Antibody variants against the sulfite reductase flavoprotein

The target is the sulfite reductase [NADPH] flavoprotein alpha-component from Gammaproteobacteria.

Target sequence: MSTITLISGSTMGSAEYVAEHMAEILEDAGFSTEILHGPSLDKLPQEGIWLVVTSTHGAGELPENIQPLAEEISEQKPDLSKVTYGAVGLGSSEYDTFCGAIRSLDQLLMENGAKRLGDRLEIDIQQHEIPEDPAEEWVKTWSISL

Starting antibody Fv, numbered sequentially along each chain: VH: QVQLQESGPGLVKPSETLSLTCTVSGFSNTKRAWHWVRQAPGKGLEWLGVIRLSRTTYYNTPFTSRLTISVDTSKNQFSLKLSSVTAADTAVYYCARDSFRAFPHWGQGTLVTVSS VL: EIVLTQSPDFQSVTPKEKVTITCRASQSVGYILHWYQQKPDQSPKLLIKHAKRLESGIPSRFSGSGSGTDFTLTINSLEAEDAATYYCQQENEYPSTFGQGTKLEIK

Computed backbone of the complex, before any changes:
């Protein structure tokens, strides 16, 4: 079984909790996981399977703990053509910039050659009291495609 | 089944360090956040702190200068050290597993008495 | 720090009656509020997680409700084995905190 690298970014830990819950589901399904909270680019394997989870900060921006990673990717333009990834965002439909952070990171990864597996999940905290619930349902389906 | 078991000395002298170990079976402690909670005799539950998967620790405010929580993944154990203890630290100490931000699994608890 | 205040501190109750215990948070905890039962000389036992979700293996006479700052644990048709101390807990932010406890005794 390949190792799935989960990458989380949040200001208040919400995306970290979602990533931890999805990692538990993946481990129960027989995958190996590694969770990195706000990692630098040099800590990431530049091939294999990533699962990116981020909340949205400010006017649709990435949280401060993962914004440097996005800047590194934009500046260094790494070859991510051997990376397959899933994308999960947390946001509030109260704002015009709903899930803007994961949308921009999704685009950035694709521009650098990464291939998204399945649909991007966007969790609306206005509709989901416990964001881990929709994430669990999504990751069970997503993992079948692996 | 997940099982947790606290172990360590039941008696500690004032001013010394209380040291406890929680041994985990049926689950790898590297995949979850692990908490310590205590209960003084006849009193309520008091959260002490947590170590998360990232190895980041968070401690309850009164304990920030005295408490260390650590993990040994090779032994599937995590530990608590509480320095400079007084009689006020006499309590039953529990380890607990975080799941979905709640504590579904607790150890049986171990009484630590601080006395001369 | 979020303070959880339970009411009542103590209640002597008759079997088969409905029991209501409340927990009030000093600021919003959303739905990240849990209820535990503790019998003498035992570890706490999770009853309700996320305000209203019954934990597996817990009798259906237990239920939880509320969100934000006001929460209720309800025991419909009390059983003698429900004599215990009940705690609410928030894990919405650190430090995690518990209520002071509610002790139920059987008349």
């Amino acid at each position: 079984m390949s190792t799935i690298t989960l990458i989380s970014g949040s200001t208040m830990g919400s995306a970290e909790y979602v990533a931890e819950h999805m990692a538990e589901i993946l481990e129960d399904a027989g995958f190996s996981t590694e969770i990195l909270h706000g990692p630098s680019l040099d800590k990431l394997p530049q091939e294999g399977i990533w699962l990116v989870v981020t909340s949205t900060h400010g006017a649709g921006e990435l949280p401060e703990n993962i914004q440097p990673l996005a800047e590194e990717i934009s500046e260094q333009k790494p070859d991510l053509s051997k990376v397959t990834y899933g994308a999960v965002g947390l946001g509030s439909s109260e704002y015009d910039t709903f899930c803007g952070a994961i949308r921009s990171l999704d685009q950035l990864l694709m521009e650098n050659g990464a291939k998204r597996l399945g649909d991007r999940l966007e969790i609306d905290i206005q509709q989901h009291e416990i964001p881990e619930d929709p994430a669990e349902e999504w990751v069970k389906t997503w993992s079948i495609s692996l | 089944q997940v099982q947790l078991q606290e172990s360590g000395p039941g008696l500690v002298k004032p001013s010394e360090t209380l040291s406890l170990t929680c041994t985990v079976s049926g689950f790898s402690n590297t995949k979850r956040a692990w908490h310590w909670v205590r209960q003084a005799p006849g009193k309520g539950l008091e959260w002490l702190g947590v170590i998360r998967l990232s190895r980041t620790t968070y401690y309850n405010t009164p304990f920030t200068s005295r408490l260390t929580i650590s993990v040994d993944t090779s032994k599937n154990q995590f530990s608590l050290k509480l320095s400079s203890v007084t009689a006020a630290d006499t309590a039953v100490y529990y380890c607990a597993r975080d799941s979905f931000r709640a504590f579904p699994h607790w150890g049986q608890g171990t009484l630590v008495t601080v006395s001369s | 720090e979020i303070v959880l205040t339970q009411s009542p501190d103590f209640q002597s109750v008759t079997p088969k009656e409905k029991v209501t215990i409340t927990c009030r948070a000093s600021q919003s905890v959303g739905y990240i509020l849990h209820w535990y039962q503790q019998k003498p000389d035992q570890s706490p036992k999770l009853l309700i997680k996320h305000a209203k979700r019954l934990e597996s293996g817990i009798p259906s006479r237990f239920s939880g409700s509320g969100s934000g700052t006001d929460f209720t644990l309800t025991i419909n048709s009390l059983e003698a084995e429900d004599a215990a101390t009940y705690y609410c807990q928030q894990e919405n932010e650190y430090p995690s905190t518990f209520g002071q406890g509610t002790k139920l005794e059987i008349k």

All structures here are computer models, and the effects on binding are predicted from them rather than measured.

Trial 1. Light-chain Y31A + I32Y is predicted to strengthen binding. Ala31 gives up the old tyrosine's hydrogen bond to target Glu129 and rests against target Ile130, while light-chain Ser67 picks up a hydrogen bond to Glu129. Where Ile32 only grazed Ile130, Tyr32 packs against it and hydrogen-bonds to target Glu132. A tyrosine may be better placed at 32, although the two changes are not separated. Both are kept.

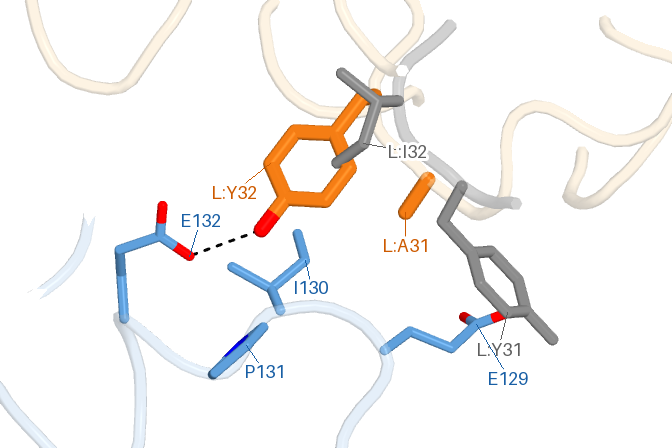
Light-chain Y31A + I32Y beside target Glu129, Ile130, Pro131 and Glu132, with old side chains gray, new ones orange and target residues blue. Throughout, dashed lines are the polar contacts of just the one model drawn; the description keeps to bonds found in a majority of the models.

Trial 2. Heavy-chain K31T + R32L + F100Y is predicted to weaken binding relative to the best design so far. Losing Lys31 and Arg32 removes salt bridges to target Glu27 and Glu24, and the neutral replacements make little contact. Tyr100 keeps the phenylalanine's packing and adds hydrogen bonds to target Asp133 and Glu136. These apparently cannot make up for the two positive charges taken from beside an acidic helix.

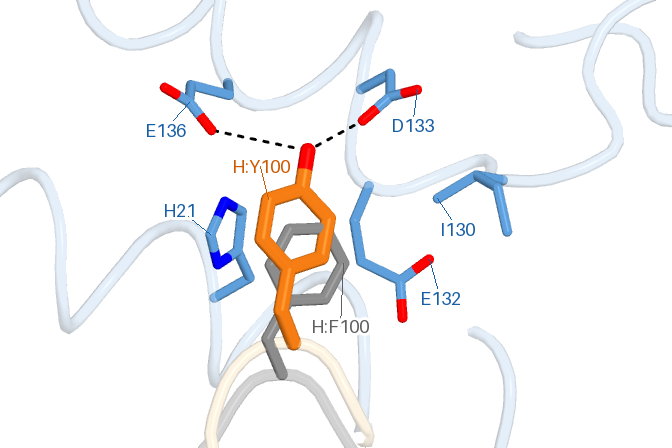
Heavy-chain F100Y with target His21, Ile130, Glu132, Asp133 and Glu136.

Trial 3. With heavy-chain N29V + F100N, predicted binding strengthens. Asn100, in CDR-H3, stays against target His21 and Glu132 but loses the ring's contact with target Ile130. Position 29 has no lasting target contact before or after. Elsewhere, heavy-chain Ser54 settles against target Ile35, and heavy-chain Lys31 loses a hydrogen bond to the backbone of target Thr33. The contacts do not readily explain the gain. Both changes carry forward.

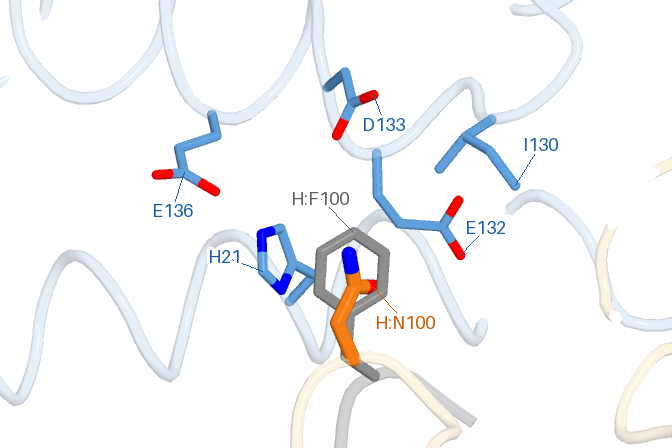
Heavy-chain F100N near target His21, Ile130 and Glu132.

Trial 4. Heavy-chain N100F + light-chain K52N leaves predicted binding about the same. Phe100 regains target Ile130, while Asn52 loses the lysine's glancing contact with target Glu129, and light-chain Ala31 also comes away from that glutamate. The gain and losses may cancel, or each may matter little. The trial 3 design stays.

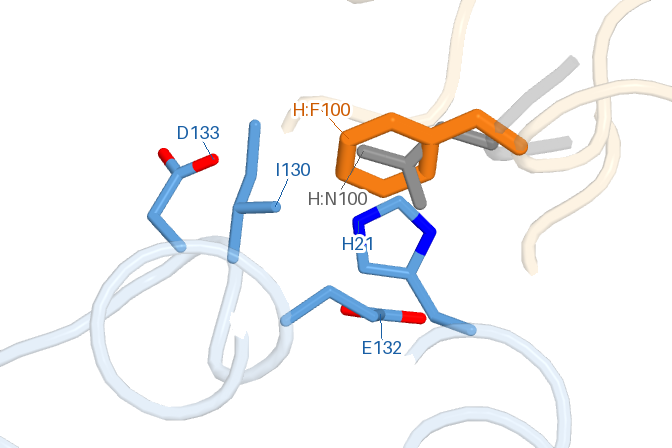
Heavy-chain N100F with target His21, Ile130, Glu132 and Asp133.

Trial 5. Heavy-chain L53W + light-chain A31N is predicted to weaken binding. Leu53 lies against target Glu20, Ala23 and Ile35, and the larger tryptophan extends to Glu24 and Glu27 as well. Asn31 hydrogen-bonds to target Glu129 but loses the alanine's contact with Ile130. Although new polar contacts form elsewhere, heavy-chain Arg32 loses its salt bridge to target Asp28, and heavy-chain Asn100 leaves target His21. The added bulk may displace useful neighbours, and neither change is kept.

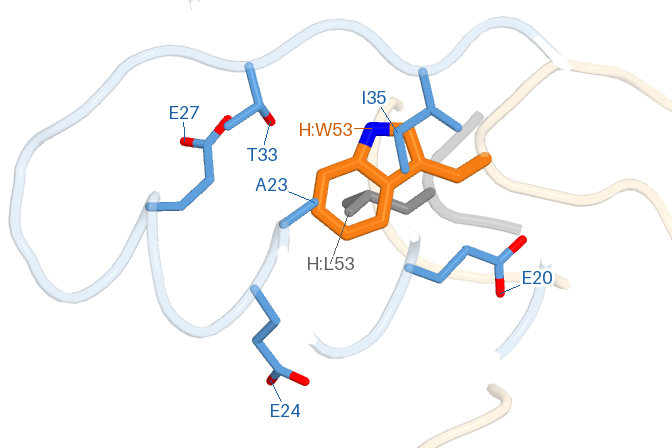
Heavy-chain L53W among target Glu20, Ala23, Glu24, Glu27 and Ile35.

Trial 6. For heavy-chain R52M + light-chain Y32V, the prediction is weaker binding. Met52, in CDR-H2, lies against target Tyr17 and Glu20 as the arginine did, but cannot form its salt bridge with Glu20. Val32 still meets target Ile130 but loses the packing and hydrogen bond with Glu132. Both sites keep some packing and shed a polar interaction, suggesting that nonpolar contact alone serves this surface poorly.

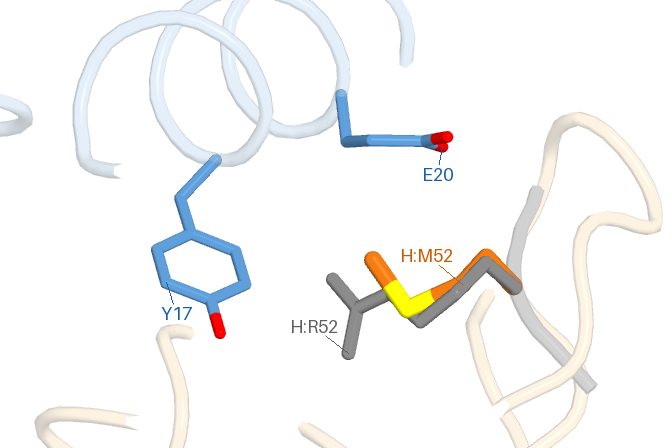
Heavy-chain R52M beside target Tyr17 and Glu20.

Trial 7. Heavy-chain R52F + light-chain Y94R weakens predicted binding. Phe52 keeps contact with target Tyr17 and Glu20, without the salt bridge. In CDR-L3, Arg94 preserves the tyrosine's packing against target Tyr17, adds a hydrogen bond to it and pairs with target Glu16. A new charge pair nearby does not seem to substitute for the one at position 52.

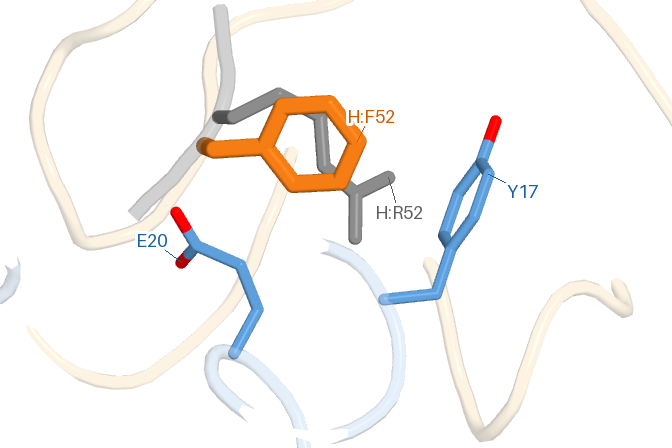
Heavy-chain R52F beside target Tyr17 and Glu20.

Trial 8. Heavy-chain R52F + L53I is predicted to weaken binding greatly. Phe52 now meets only target Tyr17, losing both the salt bridge and the packing with Glu20. Ile53 retains target Glu20 and Ile35 but misses Ala23. Isoleucine branches closer to the backbone than leucine, which may worsen the fit and compound the loss of charge.

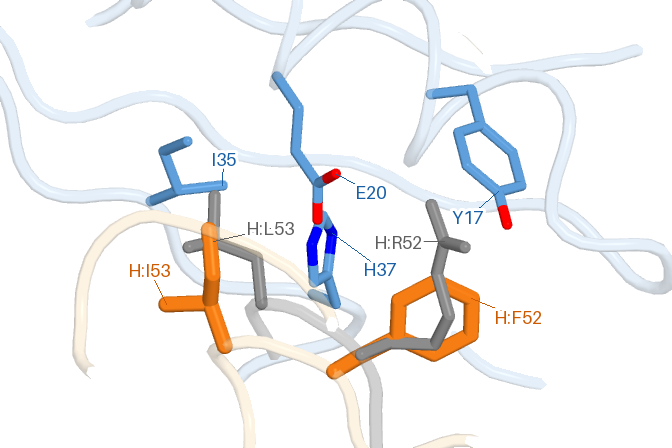
Heavy-chain R52F + L53I with target Tyr17, Glu20, Ile35 and His37, the old binder overlaid on the new pose.

Trial 9. Heavy-chain N100L + R101V + light-chain H50S brings a large drop in predicted binding. In the best design so far, Asn100 touches target His21 and Glu132, Arg101 lies against target Tyr17, and His50 meets target Ile130. The variant cannot be placed reliably on the target, so its contacts are unknown and no single change can be blamed.

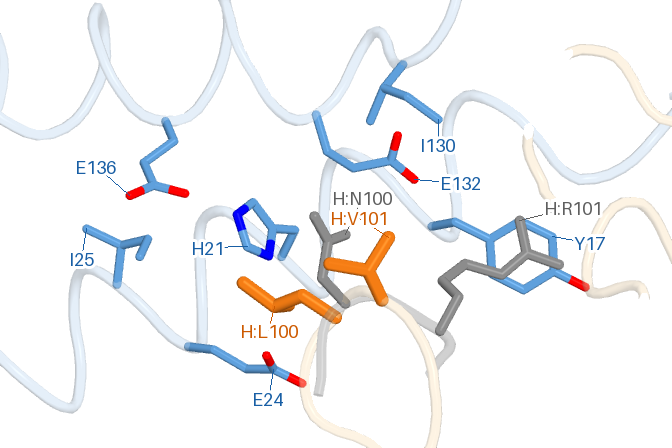
Heavy-chain N100L + R101V, overlaid on the earlier design's pose, near target Tyr17, His21, Glu24, Ile130 and Glu132.

Trial 10. Heavy-chain R32Y + T56K + N100H is predicted to weaken binding. Tyr32 still rests on target Glu24 and hydrogen-bonds to Asp28, but the arginine's salt bridges to both are gone. His100 keeps the asparagine's partners, and position 56 remains peripheral. Heavy-chain Lys31 gains a salt bridge to target Glu27, while heavy-chain Ser54 leaves target Ile35. The lost charge at 32 is a plausible cause, consistent with trial 2.

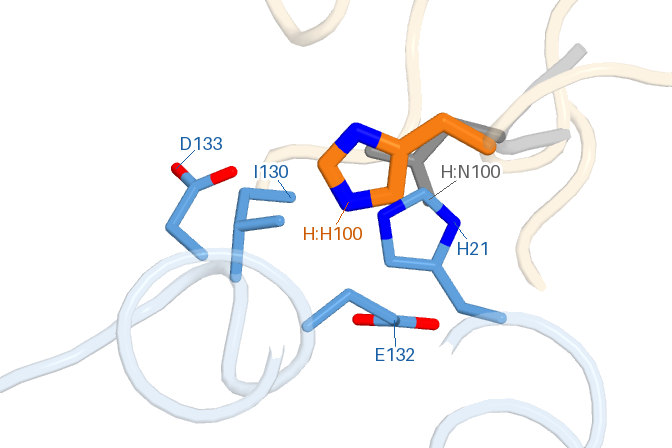
Heavy-chain N100H with target His21, Ile130, Glu132 and Asp133.

Trial 11. With heavy-chain R52S + light-chain A31G, predicted binding weakens sharply. Ser52 hardly reaches target Glu20, giving up both the salt bridge and the contact with target Tyr17. Gly31 only skims target Glu129 and Ile130, where alanine packed, and heavy-chain Ser54 loses target Ile35. Shortening both side chains probably loosens two separate parts of the interface at once.

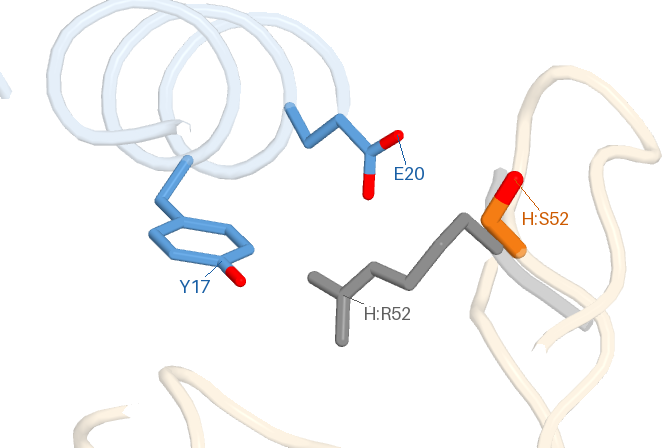
Heavy-chain R52S beside target Tyr17 and Glu20.

Trial 12. Heavy-chain D98A + N100F + P104D is predicted to strengthen binding greatly over the trial 3 design. Asp98 held a negative charge close to target Glu24, whereas neutral Ala98 just brushes it. Phe100 adds target Ile130 to the contacts with His21 and Glu132, and a backbone hydrogen bond to Glu24 appears. Position 104 makes no stable target contact in either form. Since N100F brought no net gain in trial 4, relief of charge repulsion is a likely contributor, though no variant isolates it. All three changes are kept.

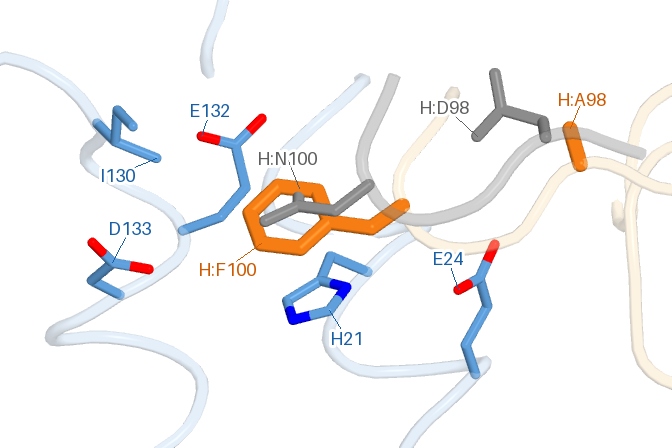
Heavy-chain D98A + N100F with target His21, Glu24, Ile130, Glu132 and Asp133.

Trial 13. Heavy-chain Y58R + F100S weakens predicted binding against the best design so far. Tyr58 hydrogen-bonded to target Glu16, which Arg58 scarcely touches despite its complementary charge. Ser100 keeps the backbone hydrogen bond to target Glu24 but loses the packing against His21, Ile130 and Glu132, presumably because it is too small. Either loss could account for the result.

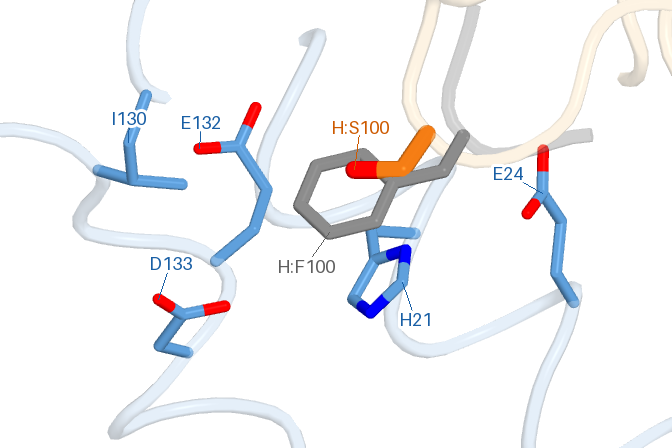
Heavy-chain F100S near target His21, Glu24, Ile130 and Glu132.

Trial 14. For heavy-chain R52G + L53R + F100N, binding is predicted to be far weaker. Gly52 abandons the arginine's salt bridges to target Glu16 and Glu20 and its packing against Tyr17. Arg53 pairs with Glu20 instead, hydrogen-bonds to target Thr33 and keeps the leucine's contacts with Ala23 and Ile35, though not Glu24. Asn100 loses target Ile130. Asparagine was tolerated there earlier, so the likelier cost is losing Arg52, which a neighbouring arginine does not appear to replace.

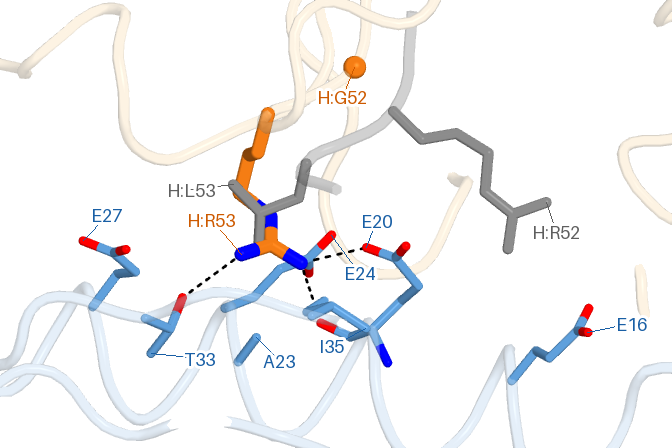
Heavy-chain R52G + L53R with target Glu16, Glu20, Ala23, Glu24, Thr33 and Ile35.

Trial 15. Heavy-chain K31H + R101M + light-chain E93N is predicted to weaken binding. His31 keeps the lysine's contact with target Glu27 and adds a hydrogen bond. Met101 still lies against target Tyr17 but loses the arginine's salt bridge to target Glu132. Neither residue at position 93 engages the target steadily. The missing salt bridge is the most evident explanation, and the changes are dropped.

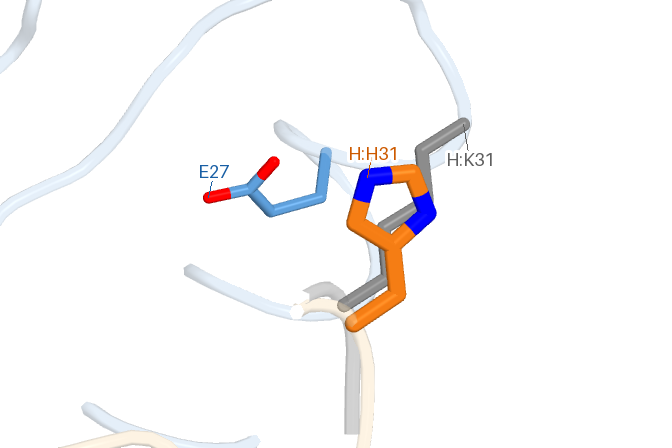
Heavy-chain K31H beside target Glu27.

The best design overall comes from trial 12 and is predicted to bind far more strongly than the start. It carries heavy-chain N29V + D98A + P104D and light-chain Y31A + I32Y, with heavy-chain position 100 back at phenylalanine.

Final sequence: VH: QVQLQESGPGLVKPSETLSLTCTVSGFSVTKRAWHWVRQAPGKGLEWLGVIRLSRTTYYNTPFTSRLTISVDTSKNQFSLKLSSVTAADTAVYYCARASFRAFDHWGQGTLVTVSS VL: EIVLTQSPDFQSVTPKEKVTITCRASQSVGAYLHWYQQKPDQSPKLLIKHAKRLESGIPSRFSGSGSGTDFTLTINSLEAEDAATYYCQQENEYPSTFGQGTKLEIK

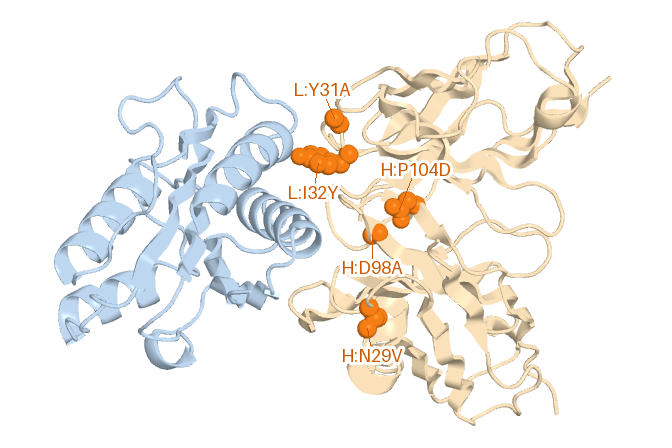
The final complex, with the target pale blue, the binder pale orange and side chains that differ from the start as orange spheres.

On this acidic surface, the predictions favor positive charge at specific positions. Heavy-chain Arg52 has the most support: it pairs with target Glu16 and Glu20 and lies against Tyr17, and every variant replacing it fares worse. Heavy-chain Arg32, facing target Glu24 and Asp28, and heavy-chain Arg101, spanning target Tyr17 and Glu132, also appear worth keeping.

Around these charges, the models favor heavy-chain Leu53 against target Ala23 and Ile35, heavy-chain Tyr58 hydrogen-bonding to target Glu16, and a small neutral residue at heavy-chain 98. Heavy-chain Phe100 covers target His21, Ile130 and Glu132, although asparagine is also workable there. Small light-chain Ala31 and aromatic, hydrogen-bonding light-chain Tyr32 suit the target's stretch from Glu129 to Glu132, supported by light-chain His50 on target Ile130 and light-chain Arg53 on target Asp133.

The predictions argue against an acidic side chain close to target Glu24, removing or relocating the interface arginines, tryptophan or isoleucine at heavy-chain 53, and trimming packed side chains to serine or glycine. Because every trial combines changes, each of these single-position preferences remains an inference.